# Side-chain chemistry at the interface of a minibinder and a hamster salivary protein

The target was the male-specific submandibular salivary gland protein of Mesocricetus auratus.

Target sequence: AQHQNLEVSPSEVDGKWHSLYIAADNKSKVSEGGPLRVYVKHLECSDECQTFTIKFYTKVENVCQEHRVVGRKGKDGKYITDFSGQNYFHVVEKADDTMTFHNVNVDDSGKTNVILVVGKGESSSIEQKQRFEKTAEKYDIPKENIEHLVTTDTCNQ

Starting minibinder sequence: SKVAQTQRAIRRFQNLLNQPADVQAFLNLKFAVKVFIKQAKQWREEAGRQGNRGAQRQLQQQIRQLQRLLRRAKRRIREAKRRLQQ

The predicted pose of the binder on its target:
């Protein structure tokens, strides 16, 4: 697995973001109806990014439900939060208009690796897609497990 | 209406709980029921603020139904996990 753990600042994190692509080694968790198919809307960090707040939607039976989770940075530099199990996430790539997370989710089905890229715009480019595919490969997540979230986001109001 | 949306969701959840499925499918269903309970409670509170006593009472009944479905989903997960342990 990747050992990168990139530090971030509030100026890099705070604001409106959109989920562009997500991938998981358990595809059912990120496909339609899956609990980790999260449509990010806003990110914020505080206390020198020791606390990371995520606002996002999930969609169930055509109803968008808003969620707000707070992750607190642990000893290993990963943020820990509860949502559909225990989650351990950190930033693995960042650019001017994107930020990529690796999350480990643990629930009754076991451990699932998730890669999520968020962007400031409501669309994505072929370059962003190709970069995400390379990142998913680094985490041994099959390309067919990639979901193109930004094109299916009907909760972005 | 929100009552109608909730009733449709209840019927779909009941149908899915009655079908054979693997552990992950029932885990996803448990999540869906839990999230919908949260939404239905919000709609019930909205109905109360609007003075819509009828919708408020109907949503409360539906929330109780959803809570029973959540318990069924948990049971189906246990059953599916047992099938995997051969």
């Amino acid at each position: 697995a990747q050992h990168q753990n990139l530090e971030v600042s509030p100026s890099e994190v705070d604001g409106k973001w959109h989920s562009l692509y997500i991938a998981a080694d358990n595809k059912s968790k990120v496909s339609e109806g899956g609990p980790l198919r999260v449509y990010v809307k806003h990110l914020e960090c505080s206390d020198e990014c020791q606390t990371f707040t995520i606002k996002f939607y999930t969609k169930v039976e055509n109803v968008c439900q808003e969620h707000r989770v707070v992750g607190r940075k642990g000893k290993d530099g990963k943020y820990i939060t509860d949502f559909s199990g225990q989650n351990y996430f950190h930033v693995v790539e960042k650019a001017d208009d994107t930020m990529t997370f690796h999350n480990v989710n643990v629930d009754d089905s076991g451990k699932t690796n998730v890669i999520l890229v968020v962007g400031k715009g409501e669309s994505s480019s072929i370059e962003q897609k190709q970069r995400f595919e390379k990142t998913a490969e680094k985490y041994d997540i099959p390309k067919e497990n990639i979901e193109h979230l930004v094109t299916t986001d009907t909760c972005n109001q | 209406s929100k009552v109608a949306q909730t009733q449709r969701a209840i019927r779909r959840f009941q149908n899915l709980l009655n079908q054979p499925a693997d552990v992950q499918a029932f885990l996803n269903l448990k999540f869906a029921v839990k999230v919908f309970i949260k939404q239905a409670k919000q709609w019930r509170e909205e109905a109360g603020r609007q003075g819509n006593r009828g919708a408020q009472r109907q949503l409360q009944q539906q929330i109780r139904q959803l809570q029973r479905l959540l318990r069924r989903a948990k049971r189906r997960i246990r059953e599916a996990k047992r099938r995997l342990q051969q």

All structures and all effects on binding were computed, not measured.

## Helix 2 against the target's strands and loops

The first mutant, F31V, had far weaker predicted binding than the starting design, which remained the incumbent, or best design so far. Phe31, on binder helix 2, had rested against the target's Pro35, Thr58 and Phe83, whereas with valine the binder could not be placed reliably. A short, branched side chain probably could not span the surface that the aromatic ring had covered.

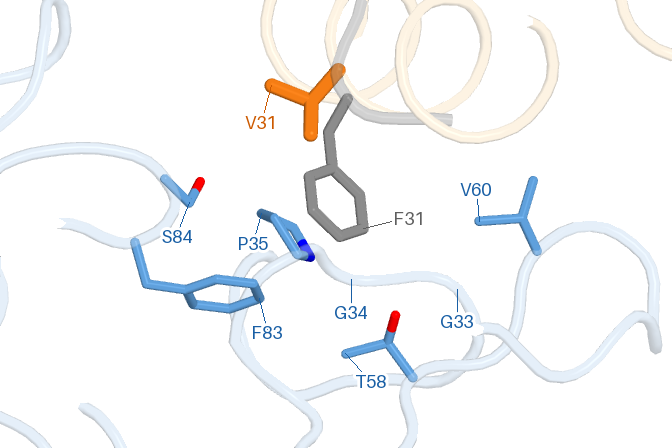
F31V near target Pro35, Thr58 and Phe83, with the old side chain in gray, the new one in orange and target residues in blue. Here and below, any dashes link polar atoms that lie close in one sampled model; the text goes by what most predictions agree on, which may be fewer bonds.

Q24M/F31L also made predicted binding much weaker. Binder Gln24 had hydrogen-bonded to target Asn26 and lain against Lys29, but the mutant gave no trustworthy complex for comparison. Methionine lacks glutamine's amide, and leucine lacks phenylalanine's flat face, so either swap could have been responsible.

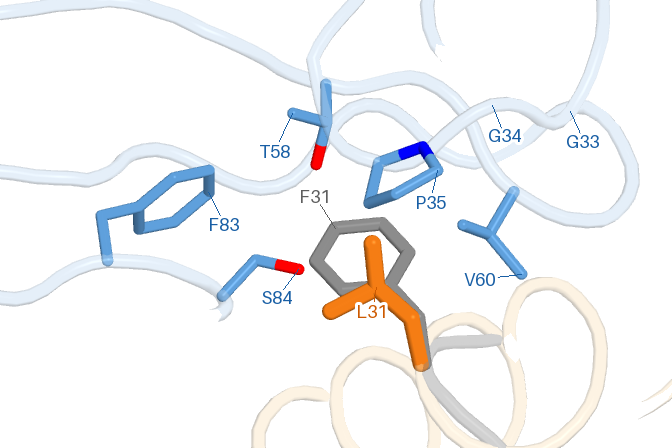
F31L laid onto the earlier design's pose, beside target Pro35, Thr58 and Phe83.

With Q39N/K81D, predicted binding was again far weaker. Binder Asn39 met target Val63 as the glutamine had, while position 81, on helix 3, lost only a glancing contact with target Asp108. These small changes did not explain so large a loss, although repulsion between the new aspartate and Asp108 may have contributed.

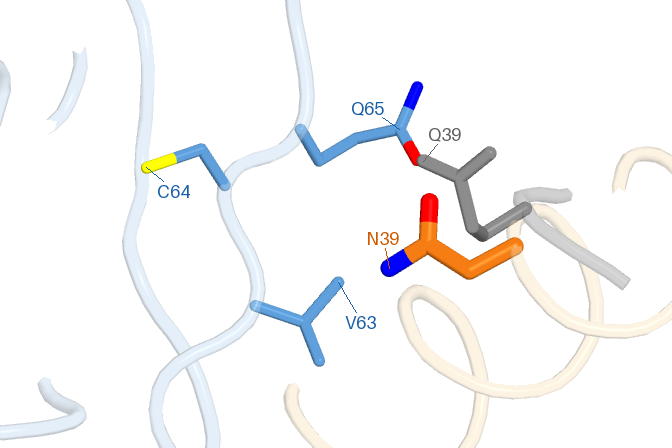
Q39N beside target Val63, Cys64 and Gln65.

## The Glu61 loop and the adjoining face of helix 2

F13W gave stronger predicted binding and became the incumbent. On helix 1, Phe13 had touched only target Glu61, whereas the larger tryptophan also reached Val60, plausibly burying more nonpolar surface. Binder Gln5 gained a hydrogen bond to the Glu61 backbone, and binder Ile77 and Lys81 settled against target Asp108. In exchange, binder Phe36 left target Val63, and binder Arg12 stopped packing against Glu61 while keeping its salt bridge.

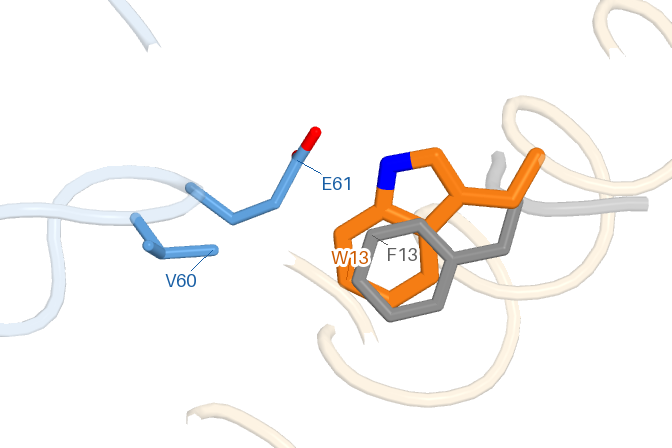
F13W beside target Val60 and Glu61.

Against this new incumbent, Q5R/N28S was predicted to bind more weakly. Binder Arg5 lay against target Val63 in place of the hydrogen bond to Glu61. Binder Asn28 had bonded to the backbone of target Ser28, but its shorter replacement made no lasting contact. Packing at target Asn26 and Asp108 also diminished. The lost hydrogen bonds were a likely cause, though the effects of the swaps could not be separated.

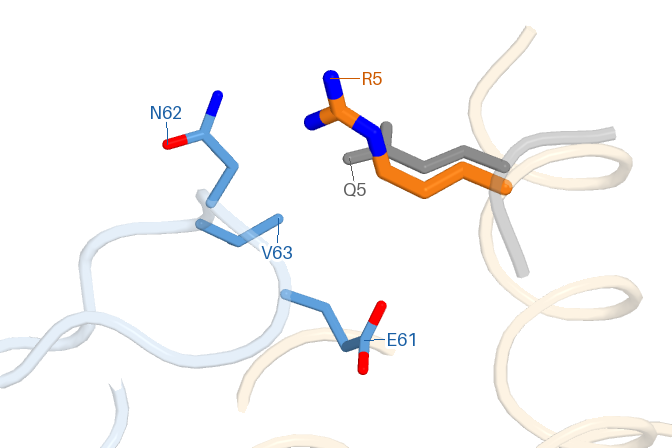
Q5R near target Glu61, Asn62 and Val63.

Predicted binding was weaker for R12P/N28S as well. Binder Pro12 touched target Val63 but could not keep the salt bridge to Glu61, and the binder's new serine bonded to the backbone of target Gly33. The binder shifted, bringing its Ala9 and Trp13 onto Val63 and giving Trp13 a hydrogen bond to the backbone of target Val60, while its Gln5 and Gln24 lost their bonds to Glu61 and Asn26. Proline tends to distort helices and may have prompted the movement.

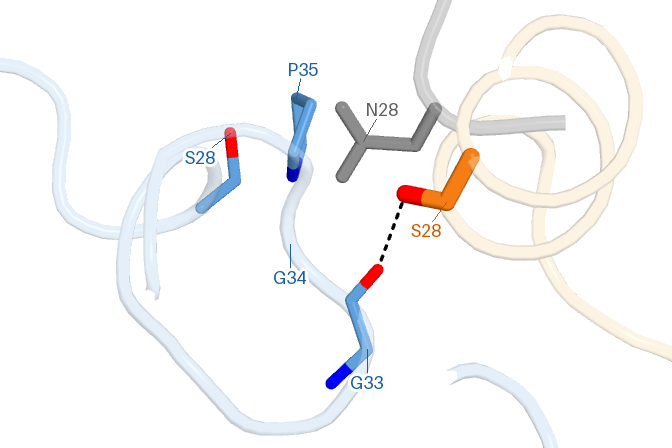
Binder swap N28S near target Ser28, Gly33, Gly34 and Pro35.

The mutant L27E/A32F showed far weaker predicted binding. Binder Leu27 had lain against target Asp108 and Ser109, and binder Ala32 against target Val60; after the swaps, no dependable binding arrangement emerged. Glutamate may have been repelled by Asp108, or the phenyl ring may have been too rigid and bulky for the alanine's place.

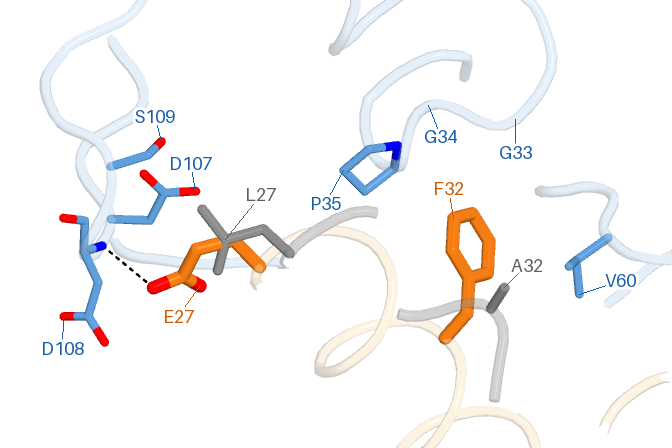
L27E and A32F with target Gly33, Pro35, Val60, Asp108 and Ser109.

F36Y/K38Y likewise left predicted binding much weaker. Binder Tyr36 kept the contact with target Glu61, added a hydrogen bond to its backbone and reached Val63, while Tyr38 only grazed target Gln65, as the lysine had. Binder Phe31 gained contact with target Val60, but Trp13 lost it, and binder Ala9 parted from Glu61. The contacts did not account for the size of the loss, but an added hydrogen bond evidently guaranteed nothing.

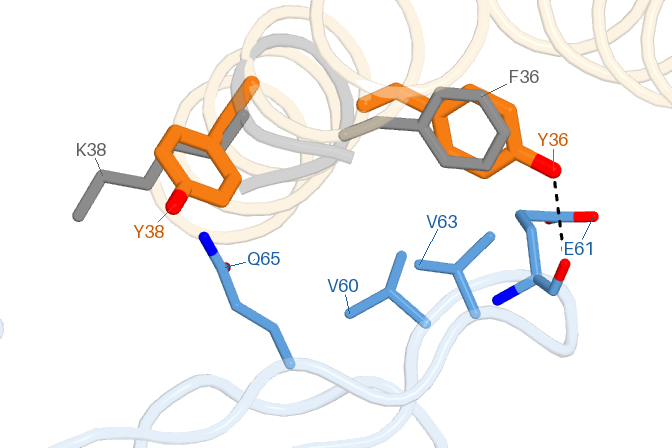
F36Y and K38Y beside target Val60, Glu61, Val63 and Gln65.

The single swap W13N made predicted binding weaker. Asparagine hydrogen-bonded to target Glu61 but gave up the ring's packing over Val60 and Glu61. Binder Gln5, Ala9 and Ala32 also lost contacts there, although Phe31, Phe36 and Lys38 gained others. Position 13 thus seemed better served by a broad aromatic surface than by a small polar group.

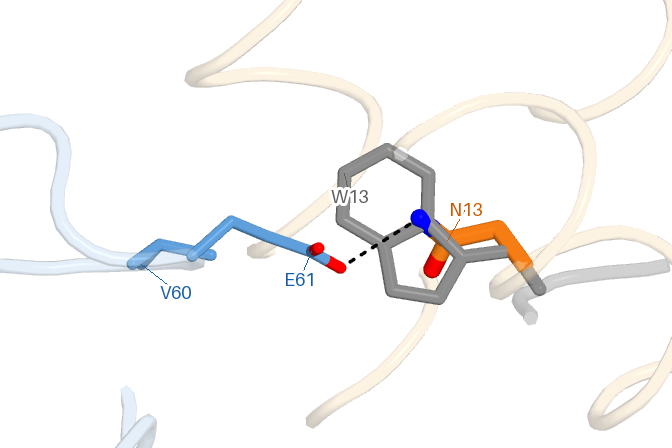
W13N beside target Val60 and Glu61.

## The Asp108 loop and the strand bearing Gln65

V23L/I77V was predicted to bind more strongly, and both swaps joined Trp13 in the incumbent. Binder Val23 had contacted target Asp108, whereas the longer leucine met Ser109. On helix 3, the shorter Val77 only brushed Asp108, and elsewhere binder Gln24 lost its packing against target Asn26. The pair may have fitted around the loop more comfortably, but the contacts offered no clear reason for the gain.

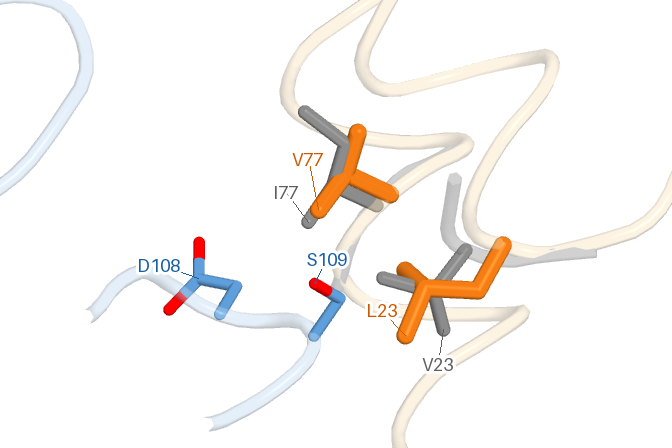
V23L and I77V around target Asp108 and Ser109.

L27I/Q39I made predicted binding stronger still and was carried forward. Binder Ile27 kept the leucine's contacts with target Asp108 and Ser109, while Ile39 covered target Gln65 as well as Val63. Binder Lys30 also formed a salt bridge with Asp108, and binder Phe36 reached target Val60. A branched nonpolar side chain plausibly suited the strand surface better than glutamine, although neither swap was tested alone.

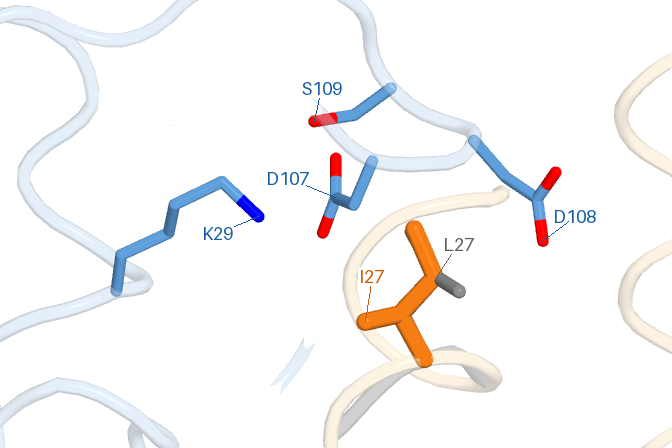
L27I near target Lys29, Asp107, Asp108 and Ser109.

V35I left predicted binding essentially unchanged, and the incumbent stood. Binder Val35 had sat against target Val60, Gln65 and His67; isoleucine kept Val60 and Gln65 but lost His67. The site appeared to accept the extra carbon without profiting from it.

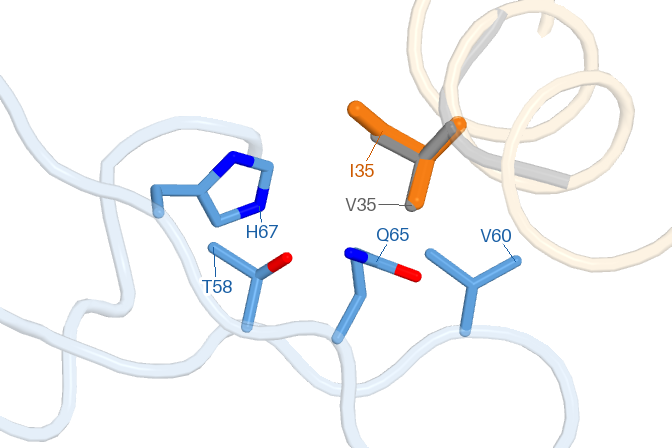
V35I among target Thr58, Val60, Gln65 and His67.

## The loops flanking helix 2

Predicted binding for W13Y/A32Q was about level with that of the incumbent, which was retained. Binder Tyr13 lay against target Glu61 and hydrogen-bonded to it, but no longer reached Val60. Binder Gln32 packed against Val60, which the alanine had by now only skimmed, and bonded to the backbone of target Gly33. Binder Asn28 gained a hydrogen bond to target Ser28, while Gln5 lost its bond to Glu61. Gains and losses may have cancelled, and position 32 evidently had room for a longer, flexible side chain.

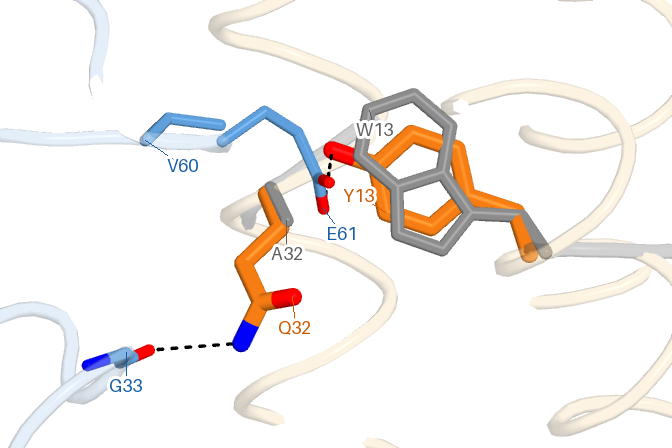
W13Y and A32Q near target Gly33, Val60 and Glu61.

W13F/Q50K made no appreciable difference to predicted binding and was not kept. Binder position 50 had no persistent target contact with either residue. Phe13 touched target Glu61 alone, binder Phe36 left Val60 and the Gln5 hydrogen bond disappeared, but binder Gln42 gained one to target Gln65. Tryptophan's earlier advantage may therefore have depended on the surrounding sequence, or Lys50 may have offset its removal indirectly.

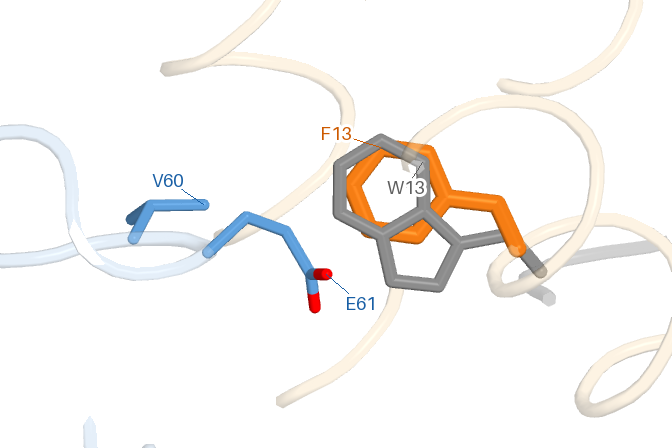
W13F beside target Val60 and Glu61.

For I27F/I39V, predicted binding was weaker. Binder Val39 preserved the contacts with target Val63 and Gln65, whereas Phe27 stayed on Asp108 but exchanged Ser109 for Pro35 and Asp107. Binder Val77 and Lys81 lost their packing against Asp108, and binder Gln24 its hydrogen bond to target Lys29. The ring may have crowded its neighbours off the loop, though a cost from the smaller valine could not be excluded.

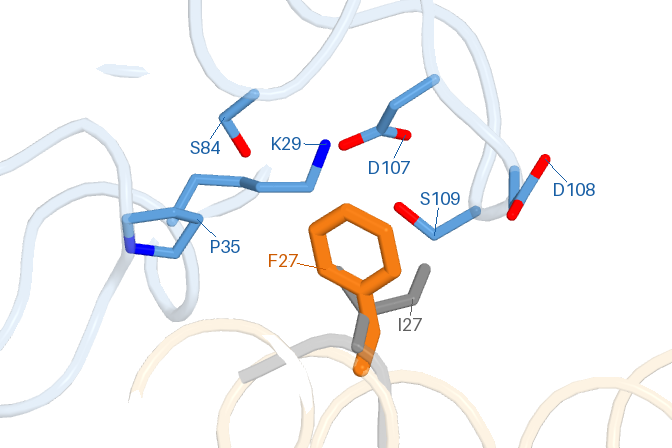
I27F near target Lys29, Pro35, Asp107, Asp108 and Ser109.

Q5T was about neutral for predicted binding, so glutamine stayed. Threonine made only marginal contact with target Val63 and lacked the hydrogen bond to the Glu61 backbone. That bond apparently contributed little by itself, suggesting that the weaker prediction for Q5R/N28S had other causes.

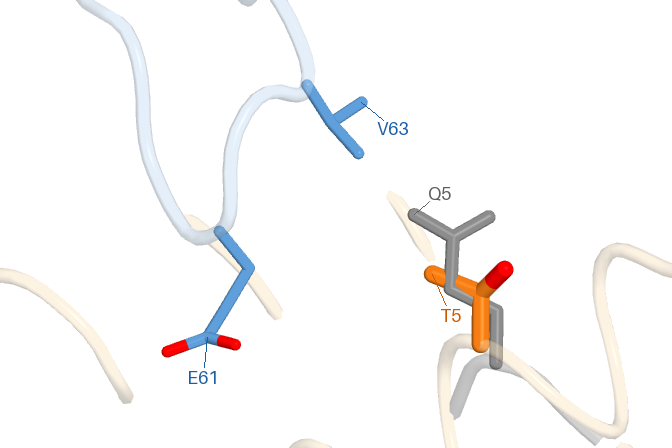
Q5T near target Glu61 and Val63.

Q5F/K38H roughly matched the incumbent in predicted binding and did not replace it. Binder Phe5 traded the hydrogen bond for packing against target Glu61 and Val63, while His38 scarcely reached target Gln65, on which the lysine had rested. Binder Gln42 gained a hydrogen bond to Gln65, and binder Phe36 lost contact with Glu61. Both swapped positions seemed tolerant, unless opposing effects concealed each other.

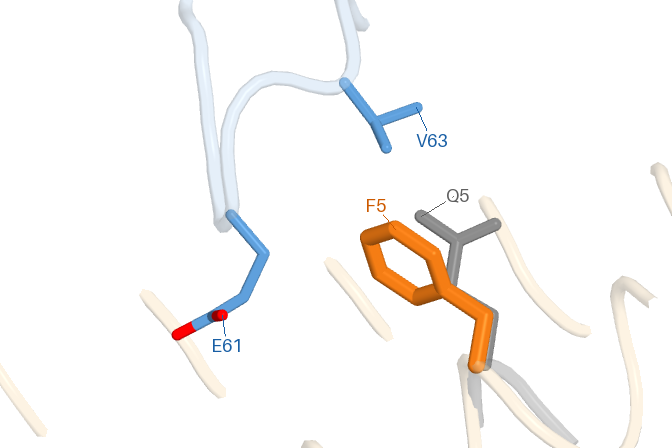
Q5F near target Glu61 and Val63.

## The interface as a whole

The best design of the series carried F13W/V23L/L27I/Q39I/I77V. Its predicted binding was far stronger than that of the starting design, and its interface was modelled with confidence.

Final sequence: SKVAQTQRAIRRWQNLLNQPADLQAFINLKFAVKVFIKIAKQWREEAGRQGNRGAQRQLQQQIRQLQRLLRRAKRRVREAKRRLQQ

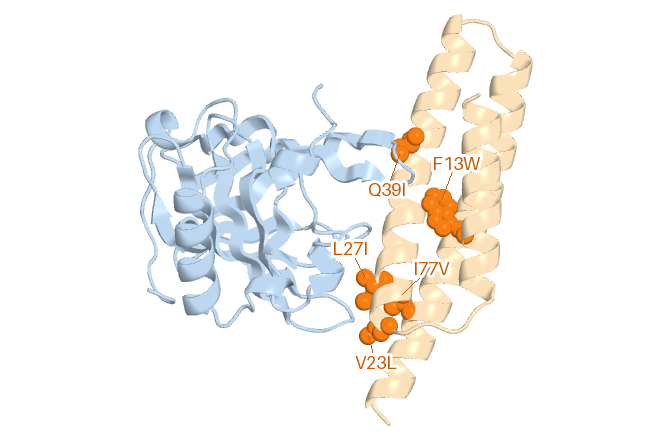
The whole final complex, with the target in pale blue, the binder in pale orange and the side chains that differ from the start as orange spheres.

The predictions favored a largely nonpolar face on binder helix 2, with Phe31 against target Pro35, Thr58 and Phe83; both mutants lacking that ring fared far worse. Binder Val35, Phe36, Ile39 and Trp43 extended this face across the target strands that bear Val60, Val63, Gln65 and His67. On helix 1, an aromatic residue at position 13 was favored over target Glu61, beside the salt bridge from binder Arg12. Tryptophan was preferred at first, although later double mutants with tyrosine or phenylalanine held level.

At the target's Asp108 loop, the favored arrangement combined aliphatic side chains at binder positions 23, 27 and 77 with lysines at 30 and 81 to pair with the acid. The amides of binder Gln24 and Asn28 supplied hydrogen bonds to target Asn26, Ser28 and Lys29, while binder position 5 accepted varied chemistry.

The predictions argued most directly against valine at binder position 31 and asparagine at 13. Double mutants gave less certain grounds for avoiding acidic residues facing Asp108, proline at 12, serine at 28, asparagine at 39, phenylalanine at 27 or 32, and tyrosines together at 36 and 38. Overall, modelled binding appeared to depend more on well-fitted nonpolar surfaces and complementary charges than on added hydrogen bonds.